The target, a bacterial cold-shock domain (CSD) protein: MPPRAAGTVRWFDGSRGYGYIRSENGQEIFVHYTSIMGGGIQNLHEGDRVEFALEETVRGLQATQVVRLN

The starting binder, an antibody Fv: VH: EVQLVQSGAEVKKPGESLKISCKGSGYTFTNSNIGWVRQMPGKGLEWMGDIDLKHSFITYSEKFKVQVTISADKSISTAYLQWSSLKASDTAMYYCARLDLIIRNGKQELKVYWGQGTLVTVSS VL: DIVMTQTPLSLSVTPGQPASISCRSSQSLLESSGGTYLHWYLQKPGQSPQLLIYKVSNRASGVPDRFSGSGSGTDFTLKISRVEAEDVGVYYCSQINMFSLTFGQGTKVEIK

A model of the two together, with the target as the first chain:
């Protein structure tokens, strides 16, 4: 089970469905809208605080199971 | 014993539609990333796009994104590549490939499995 | 899209001699998360491609240790320390990132 990380949304393009999170350790982590938890709304906004799991994929490291922290 | 078996060769005329398939076995299909690669006669490999079944998204090459549709039917472990209107320039060998990232003993290993290819010939 | 440029495009090698293939990318392949997803494939005559090297320098399972990969940033190299008859075919480098996958043009390796 990968550990959970925290970070702040750098930007998210709602029309294209992806963006980047800056994690607390300074890494820029890709996020796709399908990885955002929560009913019905799969979107993020710059400055949102988030918690997520890190997943290494064939395309690189990305955020999964992304939850807004308010 | 991962296998990818592609549908058989096709001979088509310009303007016809076509859907070719790539059926996977020997693994959990829904954790797959399945890509499509074109190889024109005597030419190199060109990635057309792929479908990430675990994360439910599709990525297309800019060159091919308006020319083909990539899809899958998880219930029968099958990915598809589809044209609505073939051109003579679509004559090529088409491969599917599965890319797996495997973690063993704390070490990451990439495995890539290729289908046998589907030859598509489009001529007047 | 990232352009991958291989040199040479064709290579004729005496058996037992070394071979070296260069792959250059139009922009750095170092991802912001720290990875470099540069891979090498071999397509033997009449066959589907097969993975040789992944993430710059890691040999795929079953690949002989005469194959090695190196490089960083925009410049990468595949080396075959002693070319054998079974090594003939076309070698491709590729890159993968979140948005694309591109191949080099291929390098045909033959025995002279």
């Amino acid at each position: 089970m990968p550990p959970r990380a925290a970070g702040t949304v750098r930007w998210f393009d709602g029309s294209r469905g992806y963006g980047y999170i800056r994690s607390e350790n300074g890494q820029e982590i890709f996020v796709h809208y399908t990885s955002i938890m929560g009913g019905g709304i799969q979107n993020l906004h710059e400055g949102d605080r988030v918690e997520f799991a890190l997943e290494e994929t064939v395309r690189g490291l990305q955020a999964t199971q992304v939850v807004r922290l308010n | 014993e991962v296998q990818l078996v592609q549908s058989g060769a096709e001979v088509k005329k310009p303007g016809e539609s076509l859907k070719i398939s790539c059926k996977g076995s020997g693994y959990t299909f829904t954790n797959s990333n399945i890509g499509w690669v074109r190889q024109m006669p005597g030419k190199g490999l060109e990635w057309m796009g792929d479908i990430d079944l675990k994360h439910s998204f599709i990525t297309y090459s800019e060159k091919f994104k308006v020319q083909v549709t990539i899809s899958a039917d998880k219930s029968i472990s099958t990915a598809y590549l589809q044209w609505s209107s073939l051109k003579a320039s679509d004559t090529a060998m088409y491969y599917c490939a599965r890319l797996d990232l495997i973690i063993r003993n704390g070490k990451q290993e990439l495995k890539v499995y290729w289908g046998q290819g589907t030859l598509v010939t489009v001529s007047s | 899209d990232i352009v991958m440029t291989q040199t040479p495009l064709s290579l004729s090698v005496t058996p037992g001699q070394p071979a070296s293939i260069s792959c250059r990318s139009s922009q750095s392949l170092l991802e912001s998360s720290g990875g470099t997803y540069l891979h090498w494939y071999l397509q033997k005559p009449g066959q589907s491609p097969q993975l040789l090297i992944y993430k710059v320098s890691n040999r795929a399972s079953g690949v002989p240790d005469r194959f090695s990969g190196s490089g960083s940033g925009t410049d990468f190299t595949l080396k075959i320390s002693r070319v054998e008859a079974e090594d003939v075919g076309v070698y491709y480098c590729s890159q993968i990132n979140m948005f694309s996958l591109t191949f080099g043009q291929g390098t045909k390796v033959e025995i002279k």

The site centers on the target loop T57, V58, R59 and G60, flanked by acidic E55 and E56 on one side and L61 and Q62 on the other. Nearby target strands present Q27, E28 and an aromatic patch of Y18, Y20, F30 and H32. Binder residues are labelled VH or VL and numbered sequentially along each chain. All structures and outcomes here come from computation, and none has been checked by experiment.

The first variant, VL Y37D, is predicted to be strongly deleterious relative to the starting design. In CDR-L1, the tyrosine hydrogen-bonds to target E56 and rests against target G60; with aspartate, the complex cannot be modelled reliably. A short acid probably lacks the reach for these contacts and may repel the glutamate.

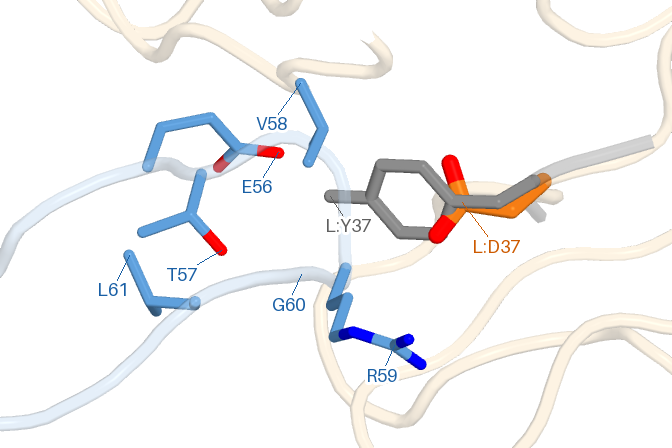
VL Y37D laid onto the earlier design's pose, with the old side chain gray, the new one orange and target E56, T57, V58, R59, G60 and L61 blue. These views use one predicted model apiece and draw its polar contacts as dashes; the text goes by what most predictions agree on, which may be fewer bonds.

Combining VH D50G with VL S33N is computed to be unfavorable. VH D50 in CDR-H2 forms a salt bridge with target R59, while VL S33 in CDR-L1 makes a backbone hydrogen bond to target Q27 and touches target L61. The variant's placement is uncertain. Losing the charge pair is a plausible cause, but the two mutations cannot be judged separately.

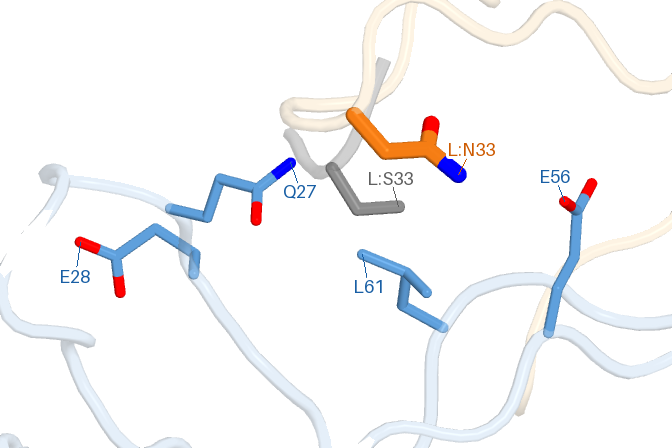
VL S33N with target Q27, E28, E56 and L61.

The pair VH T59E and VL I96L is predicted to be deleterious. These positions, in CDR-H2 and CDR-L3, both stay against target R59. The leucine also reaches target V58, and VL M98 gains a backbone hydrogen bond to target R59, so the contacts do not explain the decline.

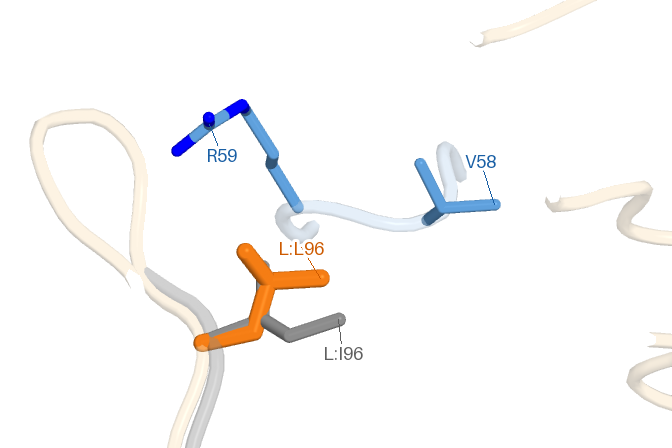
VL I96L with target V58 and R59.

For VL S100R, the computed effect is strongly unfavorable. This CDR-L3 serine makes a backbone hydrogen bond to target R59, and no dependable binding arrangement emerges once it is replaced. A long, positive side chain may crowd and repel the target arginine.

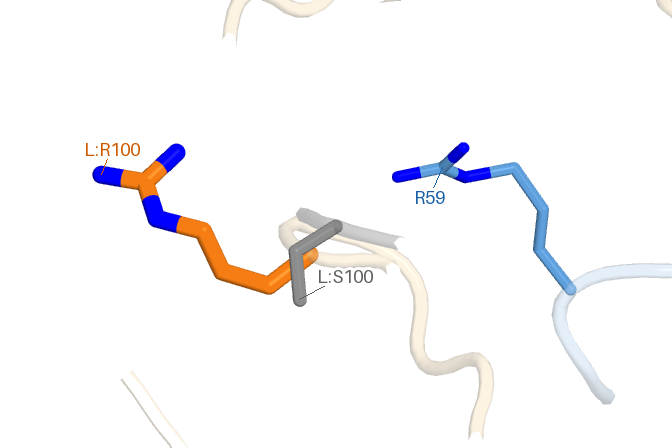
VL S100R with target R59.

VL F99M is predicted to be neutral. Methionine lies against target Y18 and F30 as the CDR-L3 phenylalanine does, suggesting that a flexible hydrophobic chain can stand in for the ring. Elsewhere, VL S33 loses its bond to target Q27. The starting design remains the best design so far.

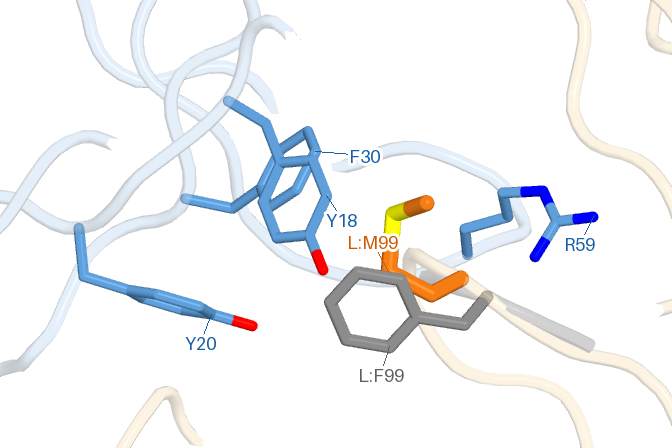
VL F99M with target Y18, Y20, F30 and R59.

In CDR-H2, VH H55I is computed to be favorable. Histidine hydrogen-bonds to target E55 and makes a backbone hydrogen bond to target T34; isoleucine instead leans on target H32. Meanwhile, VH F57 gains contact with target Y18 and F30, and VL M98 adds a backbone bond to target R59. Better packing on the aromatic patch appears to outweigh the lost polar contacts. This variant becomes the best design so far, on which the next mutations are made.

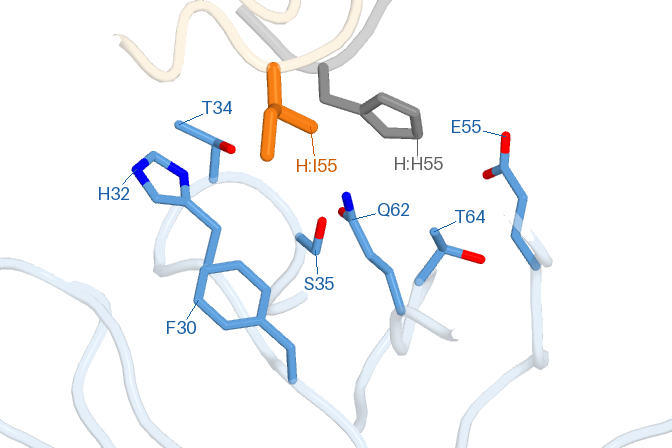
VH H55I with target F30, H32, T34, S35, E55, Q62 and T64.

Introducing VH F57L and VH L99F together is predicted to be deleterious. At VH 57, leucine meets target H32 but gives up the ring's contacts with target Y18 and F30. At VH 99 in CDR-H3, either residue touches target V58. Lost aromatic packing, added bulk beside the loop, or both could be responsible.

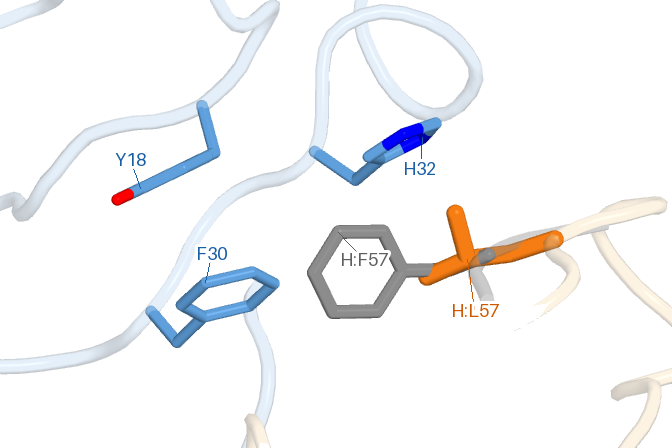
VH F57L with target Y18, F30 and H32.

The mutation VH K54Y is computed to be strongly unfavorable. The CDR-H2 lysine forms a salt bridge with target E55, whereas tyrosine finds no lasting contact. This edge of the site seems to need a positive partner.

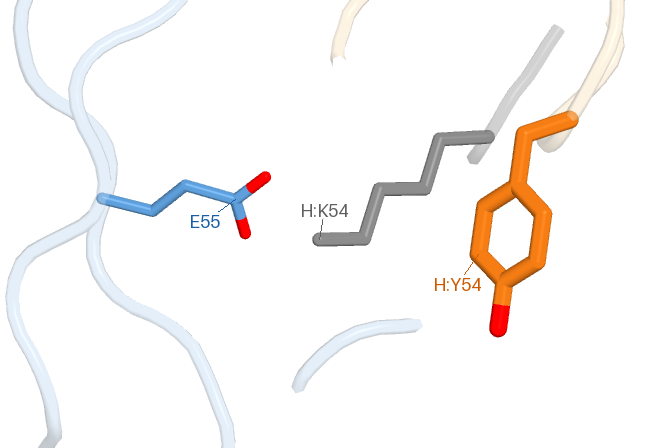
VH K54Y with target E55.

With VH L110S, the predicted effect is strongly deleterious. This CDR-H3 leucine only grazes target V58, and serine makes no persistent contact. However, VH N33 and VH L99 let go of target V58, and VH F57 leaves target F30, although VH L101 and VH I103 gain contacts with target V58 and E56, respectively. The leucine may support the shape of the surrounding binding surface.

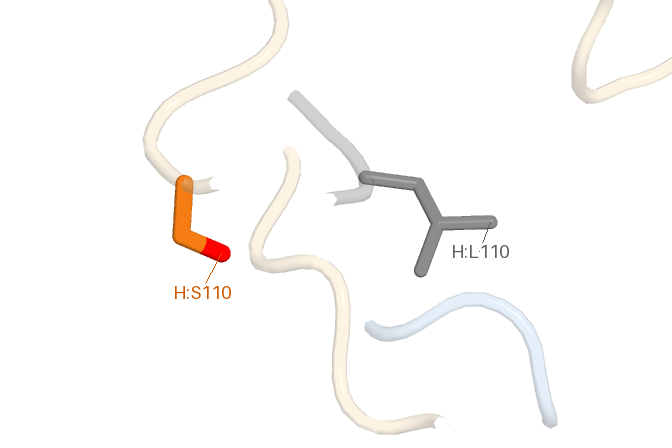
VH L110S, with the old binder laid onto the new pose and no target residue close enough to draw.

VL Y37T is computed to be unfavorable. Tyrosine's hydrogen bond to target E56 and its packing against target E56 and G60 give way to a faint contact with target V58. Like aspartate, threonine is probably too short, which suggests that reach matters here even without a charge clash.

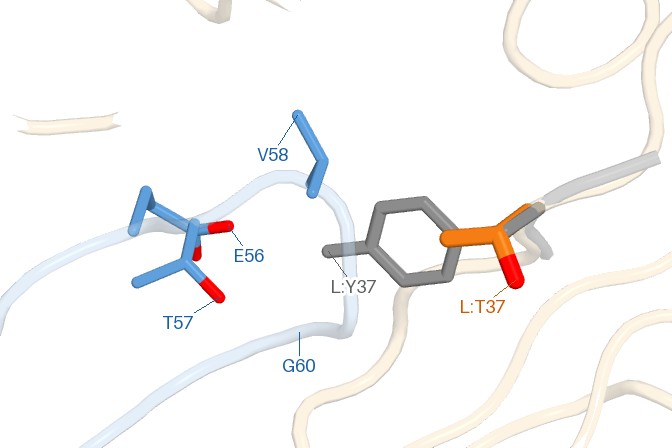
VL Y37T with target E56, T57, V58 and G60.

In CDR-H1, VH N33W is predicted to be neutral and is not retained. Both side chains sit against target V58, so there seems to be room for a large ring but little reward for it.

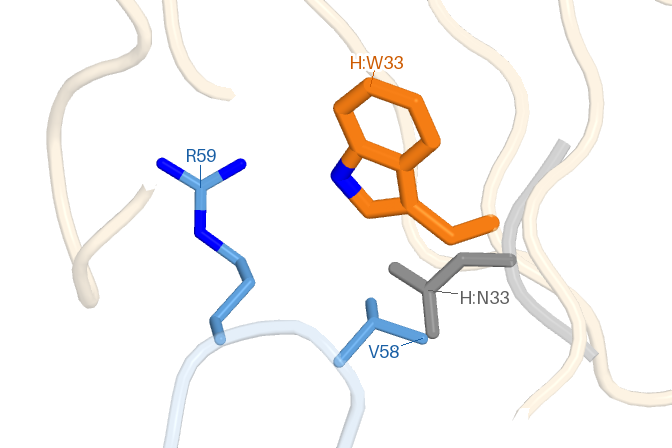
VH N33W with target V58 and R59.

The variant VL L101S is predicted to be beneficial. Neither leucine nor serine consistently touches the target from this CDR-L3 position, so direct contacts offer no explanation; an effect on loop shape is one possibility. The mutation joins VH H55I in the best design so far.

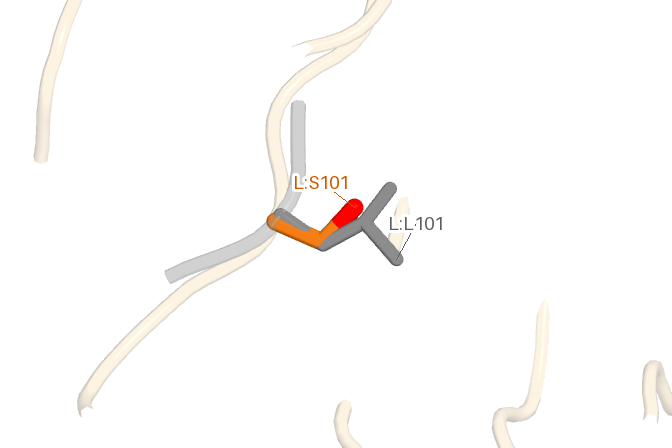
VL L101S, with no target residue near enough to show.

Together, VH D100T and VL G35N are computed to be favorable. In CDR-L1, asparagine supplies a hydrogen bond to target E56 where glycine has no stable contact. VH 100 in CDR-H3 only brushes target V58 before and after, but neighboring VH L101 now packs against that valine. The new donor, the added packing and the removal of an acid could each help, and neither mutation can be credited alone. Both are carried forward.

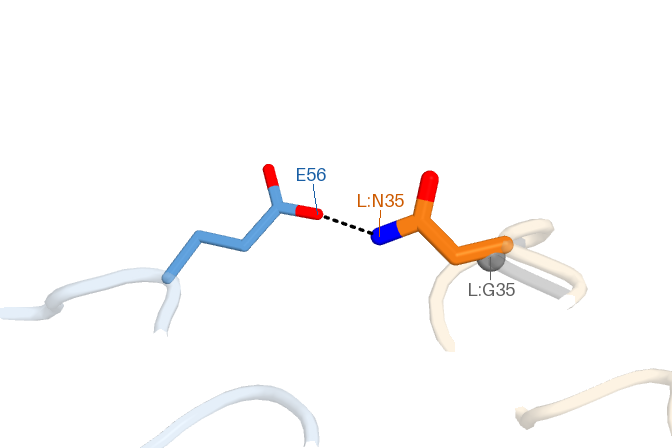
VL G35N with target E56.

For VL M98R in CDR-L3, the prediction is neutral. Methionine contacts target F30, R59 and G60 and shares a backbone-to-backbone hydrogen bond with target R59. Arginine loses that bond but still lies against target F30 and R59, and it hydrogen-bonds to target Q62 and the backbone of target G60 and L61. VH T59 also gains contact with target R59. The exchanges apparently balance, and methionine stays.

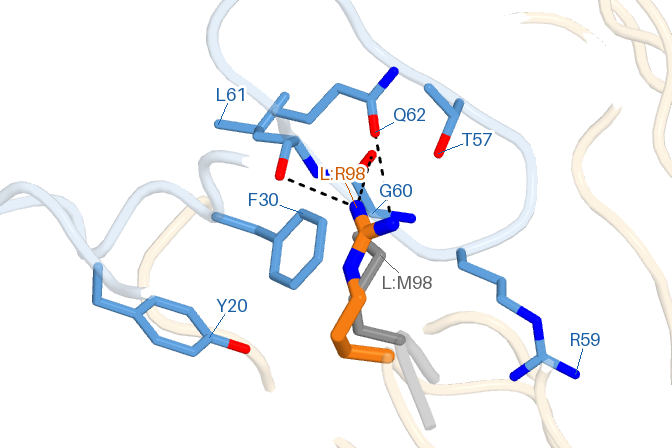
VL M98R with target Y20, F30, T57, R59, G60, L61 and Q62.

VL I96D is computed to make little difference and is not kept. Isoleucine rests on target R59, whereas aspartate only skims target V58 and R59. New contacts elsewhere may compensate: VL Y37 reaches target V58, and VL S101 hydrogen-bonds to target R59.

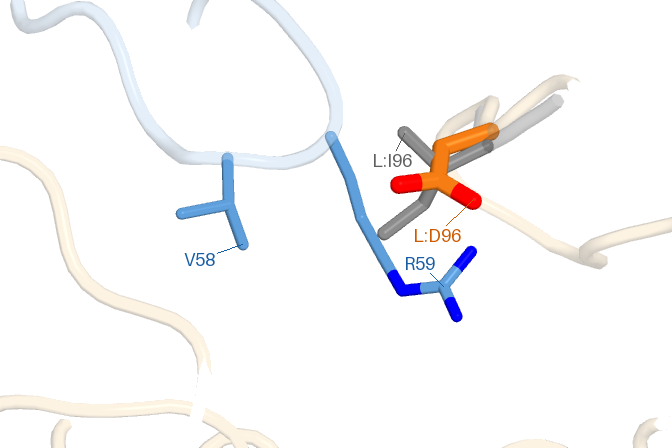
VL I96D with target V58 and R59.

The best design overall carries VH H55I, VH D100T, VL G35N and VL L101S. It is computed to be far more favorable than the start, and its interface is modelled with confidence.

Its sequence: VH: EVQLVQSGAEVKKPGESLKISCKGSGYTFTNSNIGWVRQMPGKGLEWMGDIDLKISFITYSEKFKVQVTISADKSISTAYLQWSSLKASDTAMYYCARLTLIIRNGKQELKVYWGQGTLVTVSS VL: DIVMTQTPLSLSVTPGQPASISCRSSQSLLESSGNTYLHWYLQKPGQSPQLLIYKVSNRASGVPDRFSGSGSGTDFTLKISRVEAEDVGVYYCSQINMFSSTFGQGTKVEIK

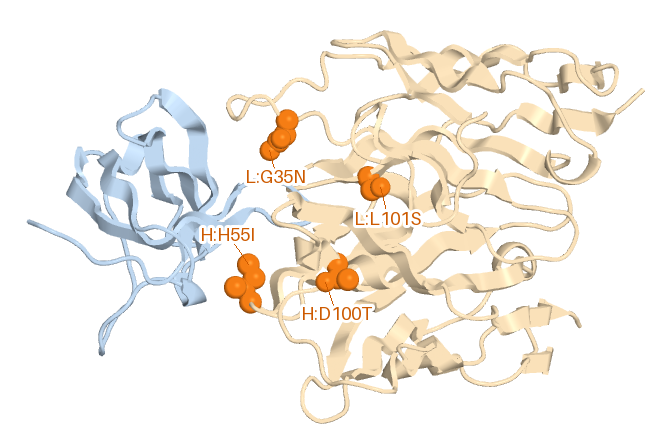
The whole final complex, with the target pale blue, the binder pale orange and side chains that differ from the start as orange spheres.

The predictions favor a binder that surrounds the target loop and complements its charges. Target R59 pairs with an acid at VH 50 and takes backbone hydrogen bonds from VL N97, VL M98 and VL S100. Target E55 calls for lysine at VH 54. Target E56 is met by a long aromatic donor at VL 37, an amide at VL 35 and, in the final model, a salt bridge from VL K55.

Hydrophobic packing completes the predicted interface. VH I55, VH F57 and VL F99 cover the aromatic patch, while leucines at VH 99, VH 101 and VH 110 gather around target V58. Serine is preferred to leucine at VL 101, and VH 33, VL 96, VL 98 and VL 99 tolerate the replacements tried singly. The models argue against shortening VL Y37, putting arginine at VL 100, giving up the charge at VH 54, or making VH 110 small and polar.